# Shaping a minibinder against a DUF3850 protein

The starting design is a 67-residue minibinder that lays two helices against a DUF3850 domain-containing protein from Bacillaceae. All structures and binding outcomes here are computed predictions, with nothing measured in the laboratory.

Target: MDFITREEAQEALKRGERVLFHYQGKSTEVTLDTDLNDLRDAFLAKFLTIDDVVNGKYSILRCHELKVCPEYFETLEKRIKTFEIRKNDRDFHIGDVLILKEFDPETNNYTGRTVERKVTYITNFAQQEGYVVMSIV

Starting design: NPFDPDDPKSPAGRAARSRVRLEDARAIIAAIAATRARGGSAEDRSLISFLRFLLERIHAIDPGLVV

In silico complex, binder last:
């Protein structure tokens, strides 16, 4: 985990990157719209202070866009399918975000539907070379 | 329950959150003043920018808040 400072995190947000704030062994995503009460709610920490945020640890949230055909997109959207099997061409890690974009191969176009999922577990057990199974939430 | 201060949608919960925002705003304003007194390094300017950003978020959520 590569930590960055508050200043670096603020600059990353301005560039359109996504950022995690780390507090007491947990993390939550922050944006330019996040306020202190959002952070207190996320960590169940009523006493989180301005100094905790100013001097806090941050990191860049890794995101991967993946195409999903309409058939499987529906099952992912409804949380019936809670995994993805993919060629590991992006060096997927636990904690990464998958941006799953519905793509219709018959029209060769994105439909505009998207779901976002967080990778919670990765294994290559019993997979073909270069493929991984990812649990997602 | 309109009297539950832990329910953020109740009147009591909104009042409790507004009180916390007032305390945060006061702390932010004090921090800005102290940082300005230090003479304006690049680090101080970055900190002031961040503190003003936090204050702007508080006022966006509670536009009637007076500090």

On binder helix 1, R17 and D24 form salt bridges with target D41 and R40, while D24 and I28 rest against target L36 and I50. On helix 2, F50 nestles among target R6, Q10, V53 and V54. Binder L47, F53, R57 and I61 meet target V54, L32, D33 and D35, respectively.

Each round changes the baseline, the best binder so far.

## Both helices at the target surface

After L to V at position 47, is the binder predicted to bind more or less avidly? More avidly, and V47 enters the baseline. The smaller side chain on helix 2 still touches target V54. Elsewhere, binder V20 meets target N37, and binder R21 and E43 gain salt bridges to target D35 and R6, so the helices may settle differently.

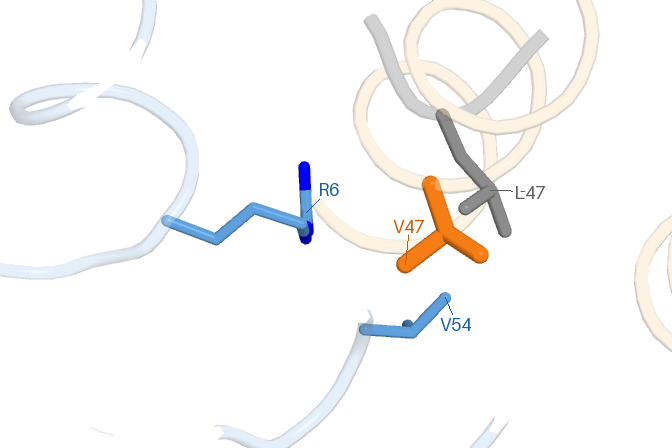
L to V at position 47 near target R6 and V54, with the old side chain gray, the new one orange and target residues blue. Each close-up shows one of several predicted models, with close polar atoms joined by dashes; the discussion ignores those that don't recur across predictions.

What's the verdict on R to D at position 21? Very unfavourable, with much weaker predicted binding. On helix 1, R21 pairs with target D35, whereas the variant has no reliable placement. Facing one acid with another probably turns attraction into repulsion.

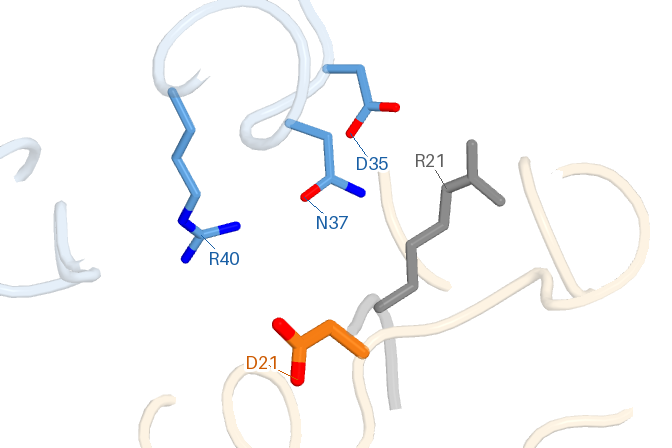
R to D at position 21, laid onto the earlier pose beside target D35, N37 and R40.

What does S to E at position 46 do to predicted binding? It improves it, and E46 is kept. On helix 2, serine hydrogen-bonds to target R6 and E7. Glutamate makes a salt bridge with R6, which apparently outweighs both the nearby negative charge of E7 and the loss of the contacts gained by binder V20 and E43.

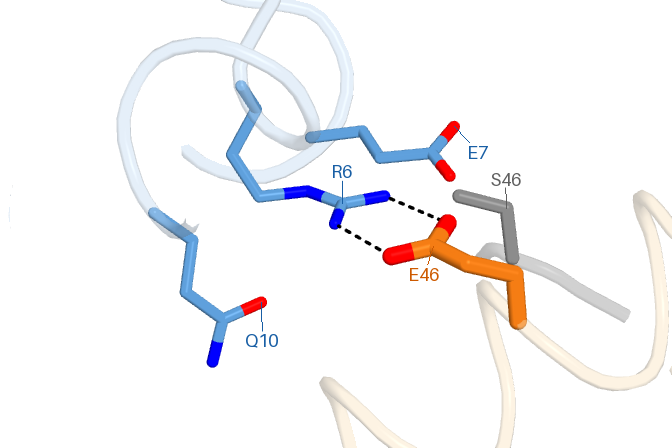
S to E at position 46, with target R6, E7 and Q10.

## The middle of helix 1

Is D to G at position 24 better, worse or a tie? Far worse in the prediction, with no convincing bound arrangement. Glycine removes the side chain that meets target L36 and R40, and it may also loosen the helix.

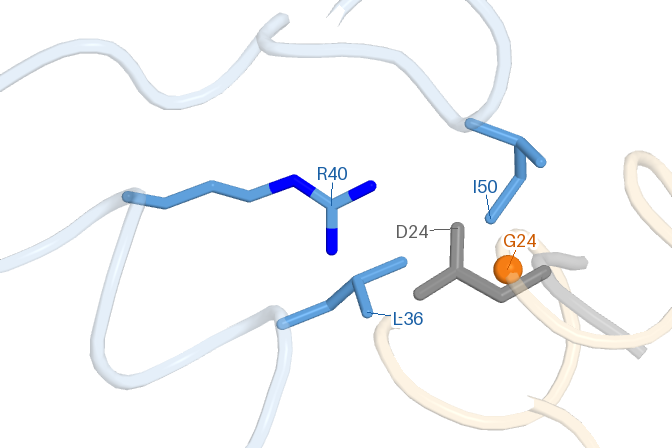
D to G at position 24, overlaid on the earlier pose with target L36, R40 and I50.

Does D to Q at position 24 make binding stronger or weaker? Much weaker on this baseline, as modelled, and the binder's placement becomes uncertain. Neutral glutamine cannot keep the salt bridge to target R40, which this version of the binder may depend on.

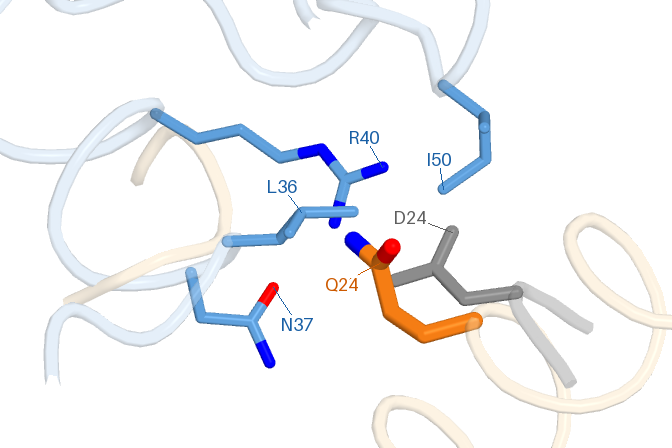
D to Q at position 24, laid onto the earlier pose near target L36, N37, R40 and I50.

## Packing surfaces and their charged borders

What's the verdict on E to S at position 46 with F to L at position 50? Strongly unfavourable for predicted binding, with no dependable pose. Serine gives up the salt bridge to target R6, but an earlier baseline docks with S46. That points to leucine, which probably cannot fill the ring's place among target R6, Q10, V53 and V54.

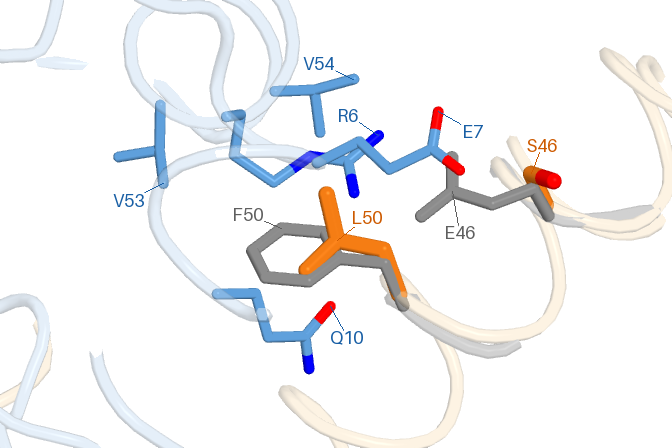
E to S at position 46 and F to L at position 50, overlaid on the earlier pose with target R6, E7, Q10, V53 and V54.

How do V to L at position 20 and A to M at position 27 affect predicted binding? They impair it. On helix 1, V20 only grazes target N37 and R40, while leucine rests against N37. Methionine, like alanine, hardly reaches target I50. These contacts do not explain the decline.

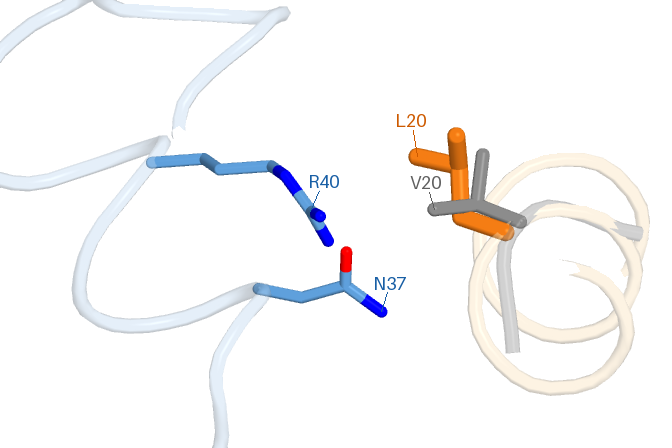
V to L at position 20, with target N37 and R40.

Is R to K at position 57 with I to K at position 61 better, worse or a tie? About a tie in the prediction, so the baseline stands. On helix 2, K57 keeps the salt bridge to target D33 but loses arginine's packing there, while K61 adds bridges to target D35 and D38. Gain and loss may cancel.

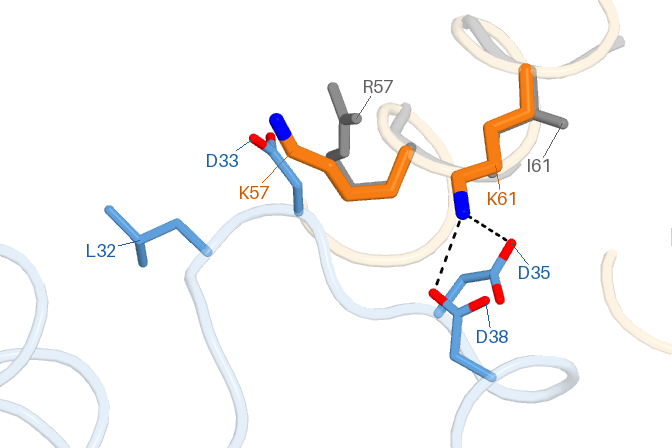
R to K at position 57 and I to K at position 61, with target L32, D33, D35 and D38.

After I to W at position 28 and F to V at position 50, is binding expected to be tighter or looser? Far looser, with no trustworthy placement. Tryptophan may crowd target I50, where isoleucine fits, and valine may leave a gap beside target V53 and V54. Either change could be responsible.

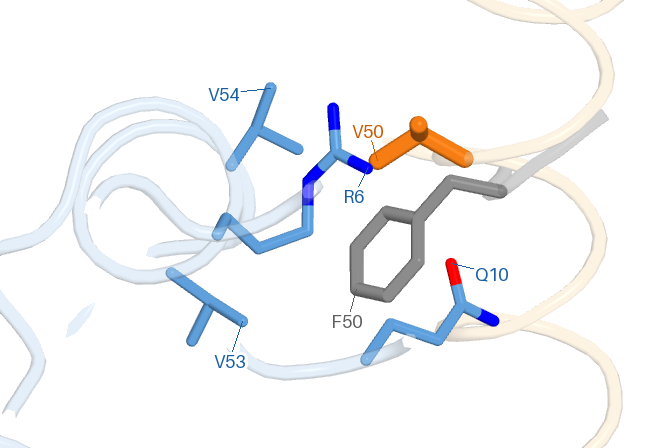
F to V at position 50, laid onto the earlier pose among target R6, Q10, V53 and V54.

How should we judge F to L at position 50 with R to Y at position 57? Unfavourably: predicted binding is much weaker, and no clear pose emerges. The binder again loses its F50 ring, and tyrosine cannot replace arginine's salt bridge to target D33. Leucine may account for the drop, leaving tyrosine's own effect unknown.

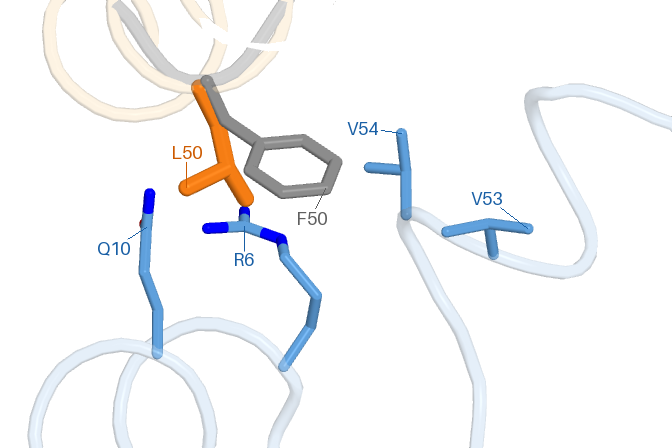
F to L at position 50, overlaid on the earlier pose with target R6, Q10, V53 and V54.

What do R to Y at position 21 and I to V at position 61 do to predicted binding? They impair it severely, leaving the docking uncertain. Both original residues meet target D35, arginine by charge and isoleucine by packing. The lost salt bridge is a plausible cause, though neither change is tested alone.

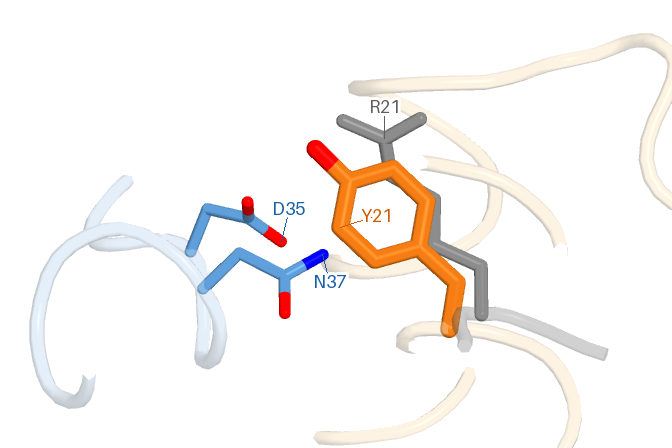
R to Y at position 21, laid onto the earlier pose beside target D35 and N37.

Does V to M at position 47 win, lose or tie? It roughly ties in predicted binding, so V47 stays. In this baseline, valine only brushes target R6 and V54. Methionine lies more fully against V54, but that extra contact seems to add little.

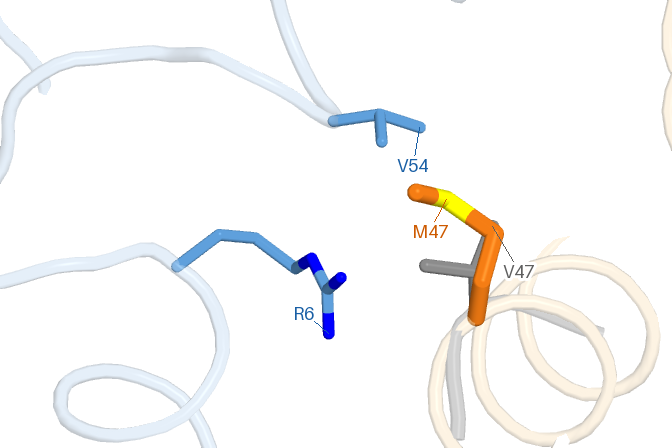
V to M at position 47, with target R6 and V54.

## Charged partners along the helices

After R to S at position 17 and R to D at position 21, does the binder hold on more or less avidly? Far less avidly, the prediction suggests, with no settled pose. Binder R17 bridges to target D38 and D41, and R21 to target D35. Both positive charges leave this acidic patch, but aspartate at 21 is already damaging alone, so serine's share is unclear.

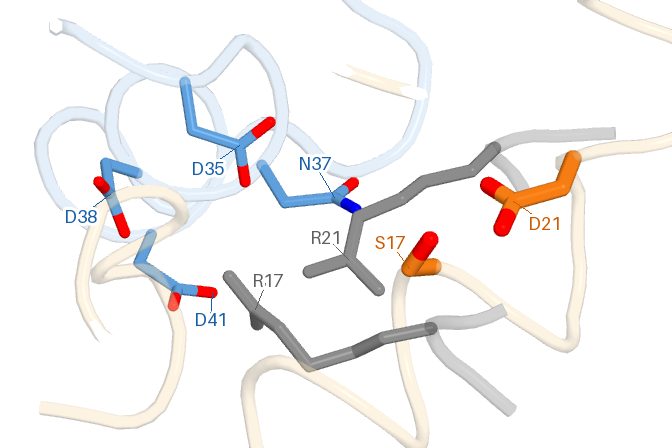
R to S at position 17 and R to D at position 21, overlaid on the earlier pose with target D35, N37, D38 and D41.

What's the verdict on E to D at position 46? Unfavourable, with weaker modelled binding. Both acids pair with target R6 and sit against target E7, so the contacts alone give no explanation. The shorter aspartate may reach R6 at a poorer angle.

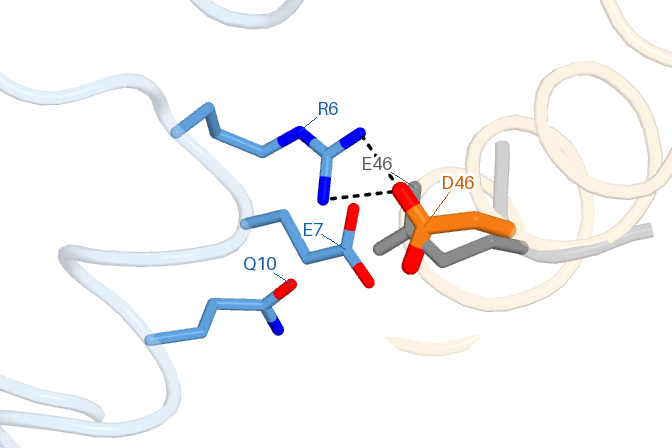
E to D at position 46, with target R6, E7 and Q10.

How does D to S at position 24 affect predicted binding? It impairs it greatly, and the binder finds no reliable position. Small, neutral serine cannot form the salt bridge to target R40 and probably offers little packing against target L36 in return.

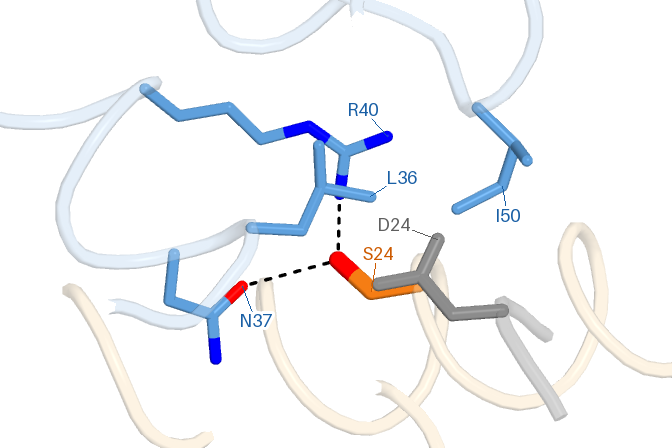
D to S at position 24, with target L36, N37, R40 and I50.

Is A to K at position 31 with I to R at position 61 better, worse or a tie? Better, as computed, and both join the baseline. On helix 1, alanine has no steady partner, whereas lysine forms a salt bridge with target D51. Binder R61 keeps the packing against target D35, bridges to D35 and D38, and hydrogen-bonds to the backbone of target D33. Both changes bring positive charge to acidic surface, so either could supply the gain.

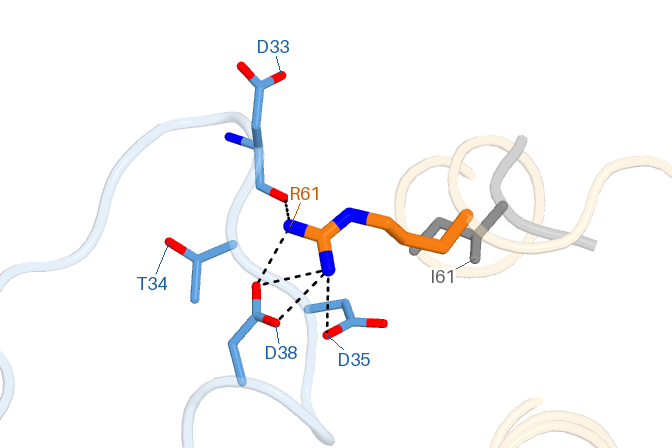
I to R at position 61, with target D33, T34, D35 and D38.

After D to Q at position 24 and V to L at position 47, is predicted binding stronger or weaker? Stronger, and both are kept. Glutamine gives up the bridge to target R40, but hydrogen-bonds to the backbone of target L36 and lies against L36 and I50. Leucine presses on target R6 and V54, which valine only skims. Binder R17 also gains contacts with target N37 and D38, and binder V20 with target L36.

Both Q24 and L47 fare worse in earlier settings. Perhaps the added salt bridges from binder K31 and R61 make the one to target R40 dispensable, or perhaps the two changes help each other.

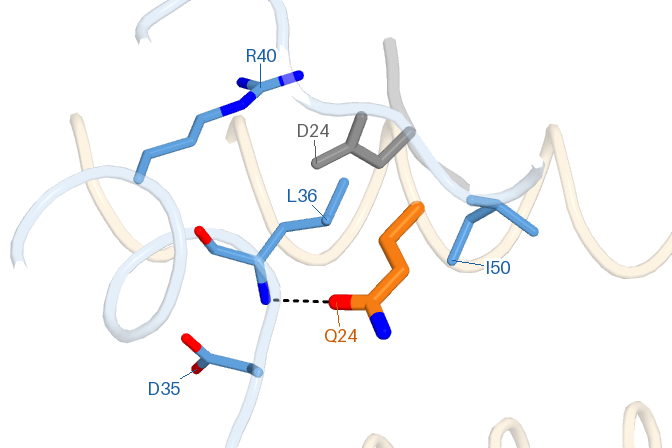
D to Q at position 24, with target D35, L36, R40 and I50.

## The whole interface

This last baseline is the best design overall, with far better predicted binding than the start. It carries Q24, K31, E46 and R61, while position 47 is back to leucine.

Final design: NPFDPDDPKSPAGRAARSRVRLEQARAIIAKIAATRARGGSAEDRELISFLRFLLERIHARDPGLVV

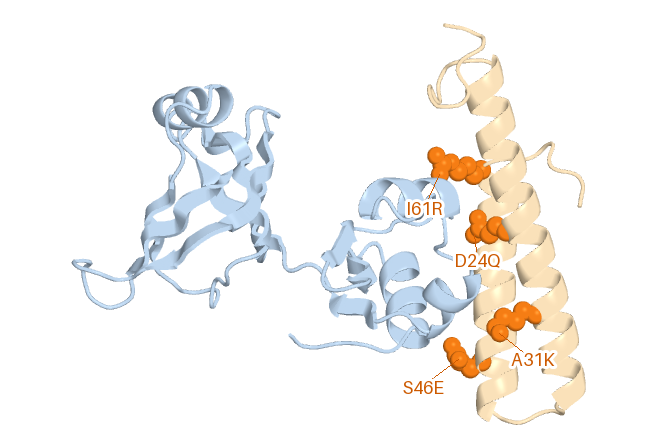
The final complex, with the target pale blue, the binder pale orange and side chains that differ from the start as orange spheres.

The predictions favor long, positive binder side chains facing the target's acids: R17, R21, R57 and R61 along target D33, D35, D38 and D41, and K31 beside target D51. They also favor phenylalanine at binder position 50, against target V53 and V54, and glutamate at 46 to reach target R6. Binder I28, L47 and F53 supply further hydrophobic contact, with position 47 accepting several nonpolar side chains.

Binder position 24 depends on its surroundings. Aspartate pairs with target R40, while glutamine succeeds only in the final setting, where binder E23 pairs with R40.

The predictions argue against an acid at binder position 21, glycine or serine at 24, a shorter acid at 46 and smaller aliphatic residues at 50. Adding bulk at 20 and 27 together also weakens predicted binding.